# Nanobody mutations at the interface with archaeal elongation factor 1-beta

Target, archaeal elongation factor 1-beta (possibly a single domain): MAEVLLTLKIMPASADSDLEVISEGLKSIYSGRFNSVQKEPIGFGIVALKVGFVVTEEEGASERLEEEIKKIEGVGEVEVTASHRLI

Starting nanobody: QVQLQESGGGLVQPGGSLRLSCIASGRTDIIGMIGWFRQVPGKERTFVSGIVLSNDRTYYVNSVKGRFTISRDRAKNTVYLQMNSLKPEDTAVYYCAAVDKSDTKYYWGQGTQVTVSS

Modelled complex:
């Protein structure tokens, strides 16, 4: 099956959310393979994460990944922002 | 240049409510986030709540979550902080703050006193 690189934006749930806890949780995700993480400041010291995950190209793959990521402590919102098929 | 003017502070009993207002003027197009900080004498200013202007996402420090609500009126360039279930530990000078889209330059109002006491 083909693989897809999904780019997601992860917004913290609160100003007190621990980005390291979120980052460690991302590495334990089952629904896809962790690829990358980059910090994006959004204001007042609050930082979002731009993350890459590889998933199998199949129906519902991104939804399962988003749901699992949302369960990580400190995650507020998750949005898929880009999708690239891998050869 | 951004100018911020707060209003709405005052004295209130524990359990009471206040609404703070902040009017932004000047180069408001450069602002990424507007919010509120508070300062108790002898301590540094600490973040209370903010709203991201591009998508209206809101953030709160944990101690005010569920009690305070930040909102805005785009037509009036005004940001509000509704403060409910106020506690004595909420007593502080509240400052409206704005930060540019890269989180590098801050703009501040003069502050408004909020006092919660029986």
């Amino acid at each position: 099956m083909a693989e897809v690189l999904l780019t997601l934006k992860i917004m913290p749930a609160s100003a007190d959310s621990d980005l390291e806890v979120i980052s460690e949780g991302l590495k334990s995700i089952y629904s896809g393979r962790f690829n990358s993480v980059q910090k994006e400041p959004i204001g007042f010291g609050i930082v979002a994460l731009k993350v890459g995950f590889v998933v199998t190209e199949e129906e519902g793959a991104s939804e399962r990944l988003e749901e699992e990521i949302k369960k990580i402590e400190g995650v507020g919102e998750v949005e898929v922002t880009a999708s690239h098929r891998l050869i | 240049q951004v100018q911020l003017q707060e209003s709405g502070g005052g004295l209130v009993q524990p359990g009471g409510s206040l609404r703070l207002s902040c009017i932004a003027s000047g180069r408001t197009d450069i602002i990424g986030m507007i919010g509120w900080f508070r300062q108790v004498p002898g301590k540094e200013r600490t973040f209370v709540s903010g709203i991201v202007l591009s998508n209206d996402r809101t953030y709160y420090v944990n101690s005010v979550k569920g009690r305070f609500t930040i909102s805005r009126d785009r037509a009036k360039n005004t940001v509000y902080l509704q403060m409910n279930s106020l506690k004595p530990e909420d007593t502080a000078v509240y400052y409206c703050a704005a930060v540019d889209k890269s989180d590098t330059k801050y703009y501040w109002g003069q502050g408004t006193q909020v006092t919660v006491s029986s």

The site comprised target residues M11 to D16, P41 to I46, and E77. Target F44, on a loop, was surrounded by nanobody M33, F37, F47, A97, V99 and Y106. Nanobody Y59 bridged the two target segments, and R57 formed a salt bridge with target E77.

All structures and binding effects came from computation rather than experiment. Numbering is sequential along each chain, and residues belong to the nanobody unless assigned to the target. The starting design was the first lead.

## G35S, Y59H and D103E

G35S, Y59H and D103E were predicted to be a large setback. No reliable pose emerged, and the starting design was kept. Y59 had rested against target M11, P12, S14, I42 and I46, a mostly nonpolar surface that histidine may cover poorly. Serine might also have crowded target F44, which G35 only grazed.

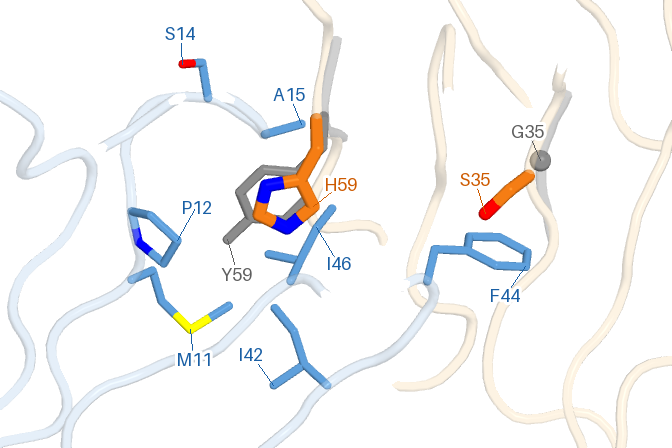
Y59H and G35S are overlaid on the earlier pose, with old side chains gray, new ones orange, and target residues, including M11, P12, F44 and I46, blue. Each close-up shows one of several predicted models, with close polar atoms joined by dashes; a bond that most other predictions lack is treated as absent in the text.

## A98L and V99T

In CDR3, A98L and V99T favored predicted binding, and this variant became the current lead. Threonine kept valine's contact with target F44 and added target G43, while M33 gained target I42. A similarly shaped but more polar side chain may suit this loop. Position 98 only brushed target F44 before and after.

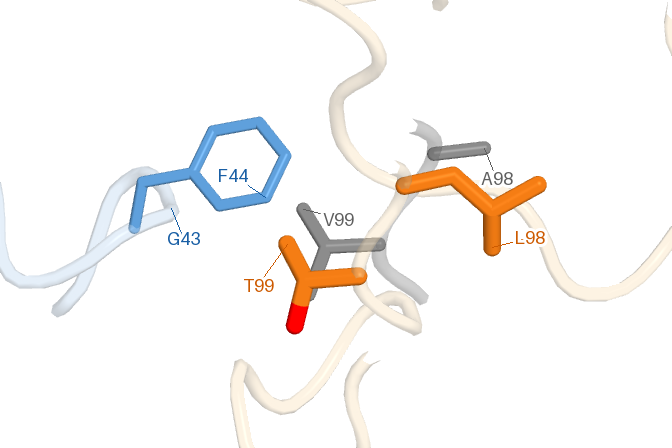
V99T and A98L are shown with target G43 and F44.

## I34V, A97L and D103S

Modeling suggested that I34V, A97L and D103S loosened binding relative to the current lead, which was retained. D103 had hydrogen-bonded to the backbone of target F44 and G45; serine bonded to that of target P41 and I42 instead. Positions 34 and 97 kept their contacts, but Y60 lost its backbone hydrogen bond with target A15. The new bonds may not have repaid these losses.

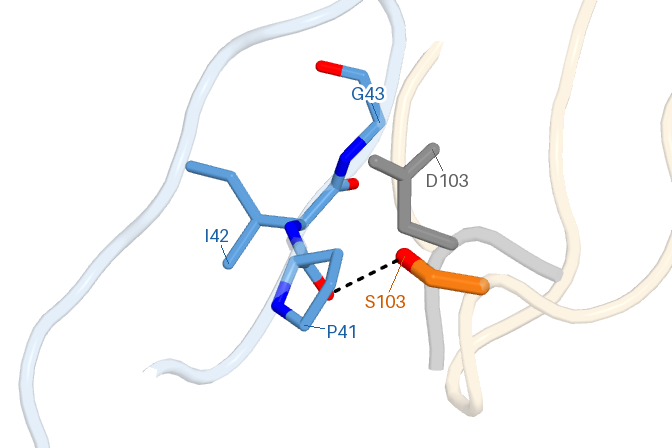
D103S is shown with target P41, I42 and G43, with the old binder overlaid on the new pose.

## M33L and I34V

The computed result for M33L with I34V was a large setback, and both were discarded. The variant could not be placed reliably. M33 had lain along target I42, G43 and F44, whereas I34 scarcely reached the target. Branched leucine may fit less well than flexible methionine, although an indirect effect of I34V remained possible.

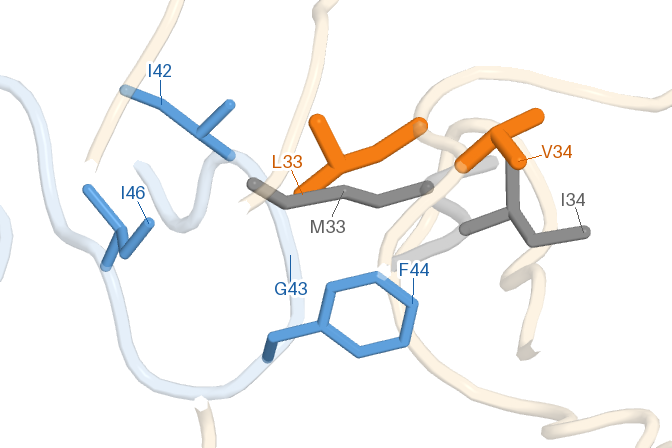
M33L and I34V are shown with target I42, G43, F44 and I46.

## I34G, T99S and D103I

Within the binding loops, I34G, T99S and D103I disfavored predicted binding and were not kept. Isoleucine lay against target P41, I42 and G43, but its side chain could not replace aspartate's hydrogen bonds. The smaller S99 lost target G43, and glycine at 34 may have made CDR1 more flexible.

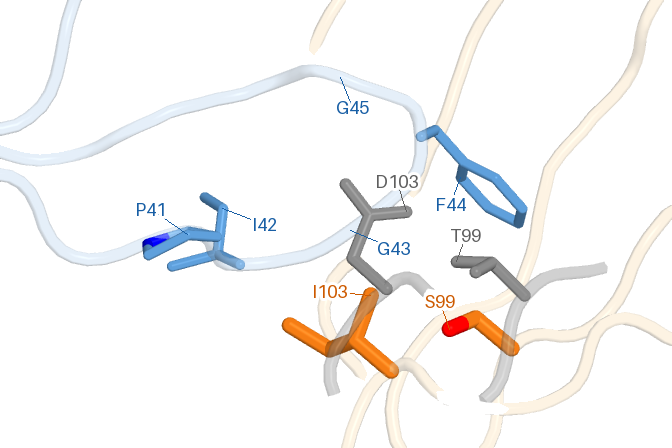
D103I and T99S are shown with target P41 through G45.

## M33W, I34N and Y59D

M33W, I34N and Y59D greatly weakened modeled binding and were rejected. No dependable pose was found, leaving the cause uncertain. Tryptophan may have been too bulky beside target I42 to F44, asparagine may have disturbed the fold, and aspartate would have brought charge to the nonpolar target P12, I42 and I46.

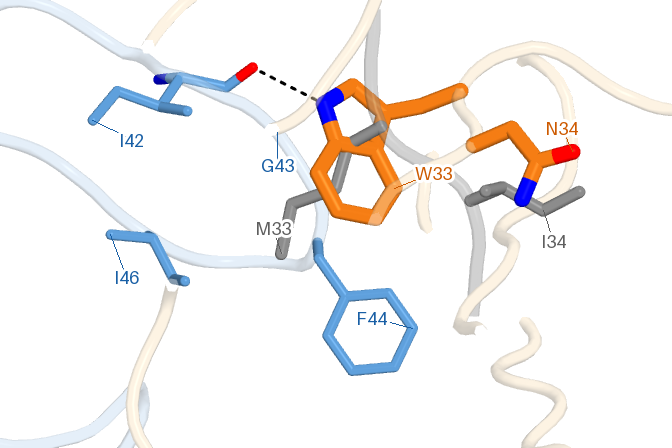
M33W and I34N are shown with target I42, G43, F44 and I46.

## G35A and R57D

G35A with R57D was a predicted setback, so the current lead stood. Aspartate gave up arginine's packing against target M11 and salt bridge with target E77. In a shifted pose it lay near target E40, where like charges would probably repel. A35 pressed against target F44, but F47 lost target A15 and F44.

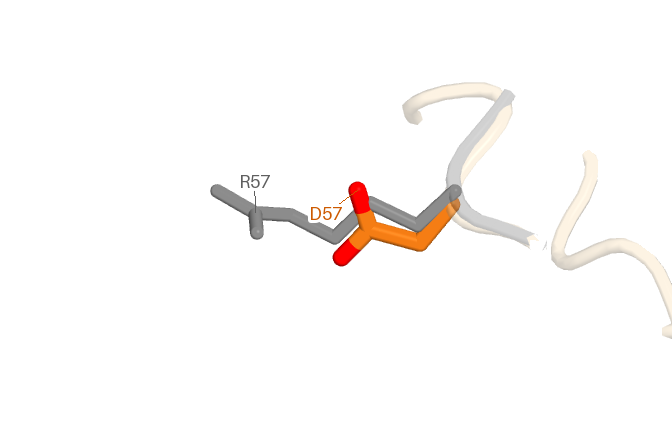
R57D is shown with the old binder overlaid on the new pose and no target residue close enough to draw.

## S54R and T99V

In CDR2 and CDR3, S54R and T99V disfavored computed binding and were dropped. Neither residue at 54 engaged the target steadily. With valine restored, position 99 lost target G43, M33 lost target I42, and D103 lost its hydrogen bond to the target F44 backbone, although Y106 gained one. This suggested that threonine helped to seat its neighbors.

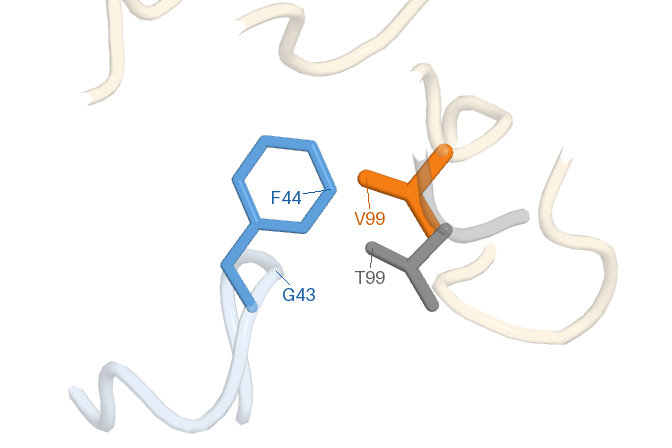
T99V is shown with target G43 and F44.

## Y59F, L98A and K101S

The modeled complex suggested that Y59F, L98A and K101S tightened binding, and all three were carried forward. Phenylalanine kept target P12, I42 and I46 and added target M11, implying that tyrosine's hydroxyl was dispensable on this nonpolar patch. The restored A98 still only grazed target F44, and S101 brushed target P41, where lysine had made no steady contact. No single mutation could be credited.

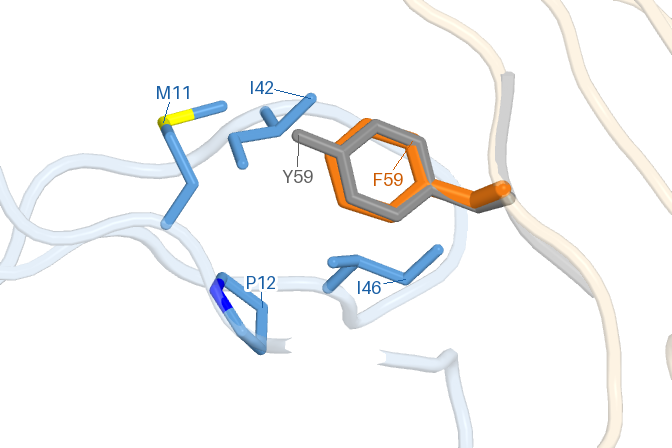
Y59F is shown with target M11, P12, I42 and I46.

## S54I and N55D

S54I with N55D was a predicted improvement and gave the new lead. Neither CDR2 position held a steady target contact before or after, and F59 lost target M11. The contacts did not explain the gain.

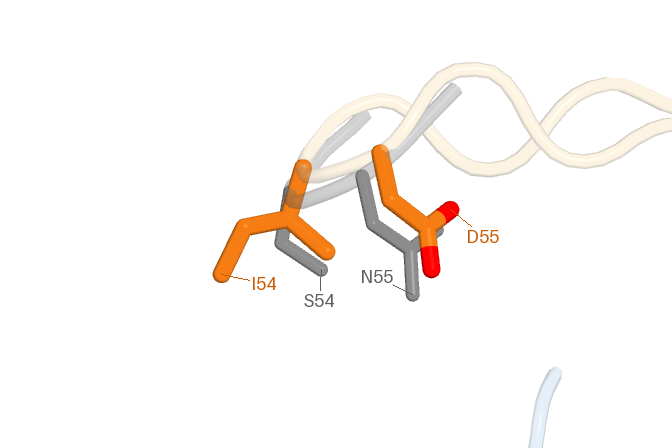
S54I and N55D are shown with no target residue close enough to draw.

## G35F and D103Q

Within the binding region, G35F and D103Q strongly disfavored predicted binding and were discarded. The complex had no reliable pose. A phenyl ring at 35 may have occupied space needed by target F44, while the longer glutamine may have disrupted the hydrogen bonds from position 103 to the backbone of target F44 and G45.

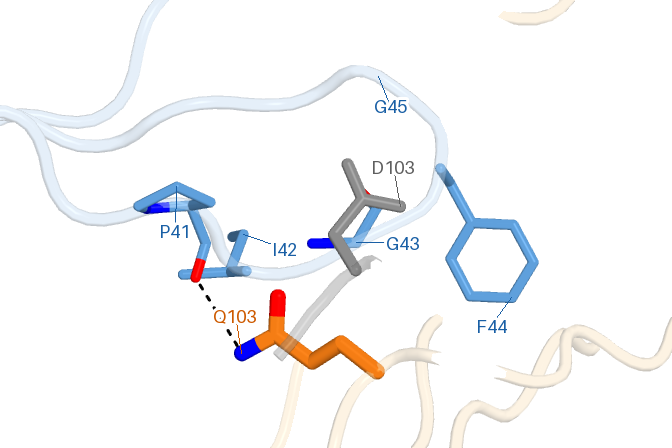
D103Q is shown with target P41 through G45.

## F59M and A97E

Modeling indicated that F59M and A97E greatly loosened binding, leaving the current lead in place. Methionine made no steady contact where the ring had covered target P12, I42 and I46. E97 still lay against target F44, probably at the cost of burying a charge beside a nonpolar ring.

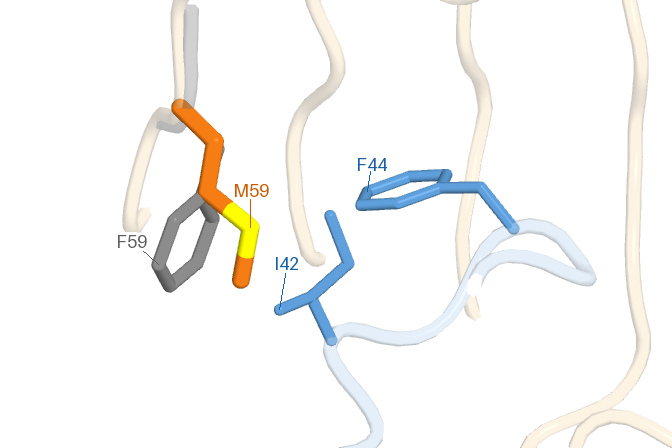
F59M is shown with target I42 and F44, with the old binder overlaid on the new pose.

## T99V and Y106R

T99V with Y106R was computed to be a setback and was not retained. Both new side chains touched target F44, but position 99 again lost target G43, and D103 no longer packed against target F44. Arginine may also have been a poorer partner than tyrosine for that aromatic ring.

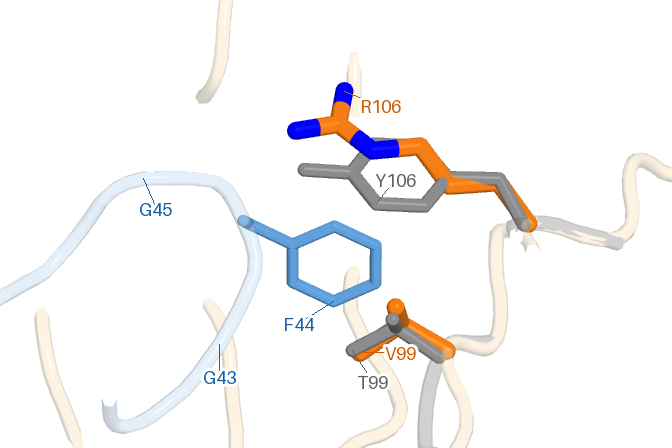
T99V and Y106R are shown with target G43, F44 and G45.

## G35V and T99M

On the binding face, G35V and T99M strongly disfavored modeled binding and were rejected. No trustworthy placement was obtained. Both mutations added bulk where glycine and threonine had bordered target F44, so crowding was a plausible cause.

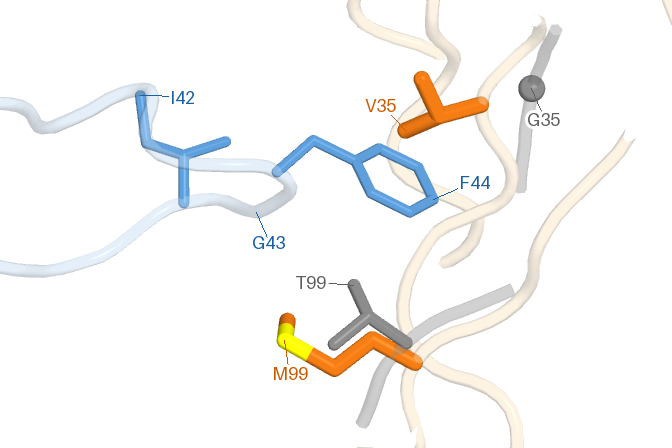
T99M and G35V are overlaid on the earlier pose beside target I42, G43 and F44.

## M33S, V52I and S102L

The model suggested that M33S, V52I and S102L greatly weakened binding, and none was kept. Serine hydrogen-bonded to the target I42 backbone and still touched target F44, but lost methionine's packing against target I42 and G43. Closer contact between I52 and target I42 apparently did not compensate. Position 102 only skimmed target P41 in either form.

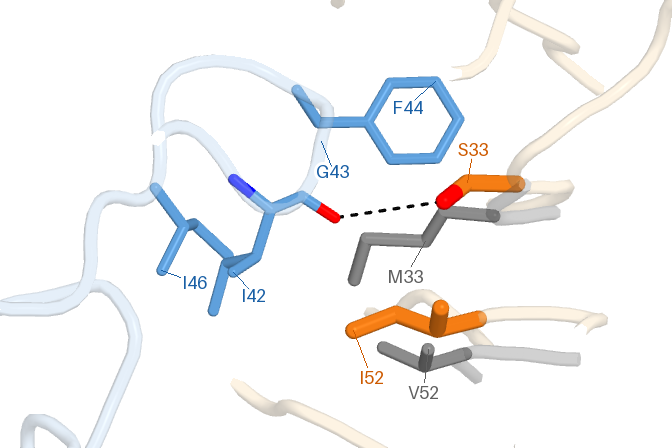
M33S and V52I are shown with target I42, G43, F44 and I46.

## F59N and T99D

F59N with T99D was a large predicted setback, and the current lead was unchanged. Asparagine kept target I42 but lost target P12 and I46. D99 gained a hydrogen bond to the target F44 backbone but lost target G43. The pose shifted, and F47 parted from target A15 and F44. Lost nonpolar packing probably outweighed the new bond.

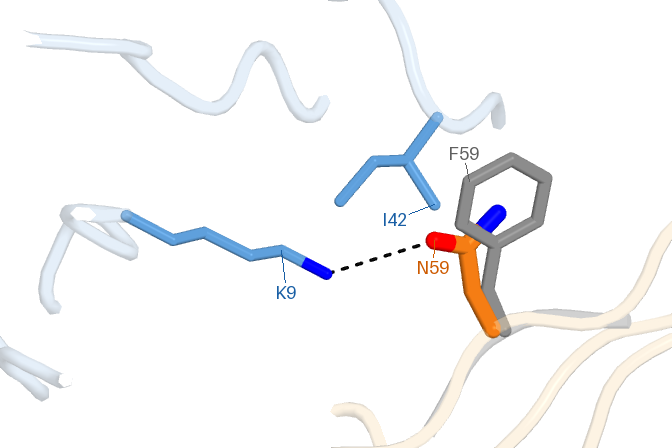
F59N is shown with target K9 and I42, with the old binder overlaid on the new pose.

## Final design and target preferences

The best design carried S54I, N55D, Y59F, V99T and K101S. It was predicted to bind far better than the starting nanobody, with moderate confidence in the modeled interface.

Final nanobody: QVQLQESGGGLVQPGGSLRLSCIASGRTDIIGMIGWFRQVPGKERTFVSGIVLIDDRTFYVNSVKGRFTISRDRAKNTVYLQMNSLKPEDTAVYYCAATDSSDTKYYWGQGTQVTVSS

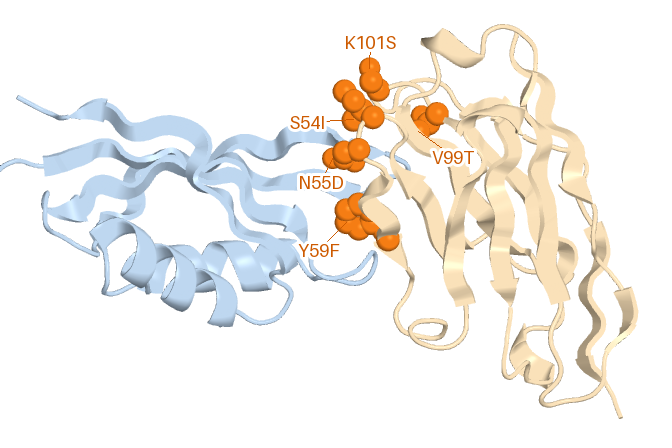
The final complex is shown with the target pale blue, the nanobody pale orange, and side chains that differ from the start as orange spheres.

The predictions favored a largely nonpolar enclosure for target F44, built from M33, F37, F47, A97, T99 and Y106. They preferred flexible methionine at 33, glycine at 35, small alanine at 97 and threonine at 99, with D103 hydrogen-bonding to the target loop's backbone. Beside this enclosure, they favored phenylalanine or tyrosine at 59 over target P12, I42 and I46, and arginine at 57 opposite target E77. Framework Y60, N62 and K65 supplied hydrogen bonds to target A13 through D16 but were never varied.

Because mutations were always combined, these preferences remain inferences. The predictions argued against adding bulk at 35 or 97, replacing M33 or D103, putting small polar residues at 59, and placing negative charge at 57, 97 or 99.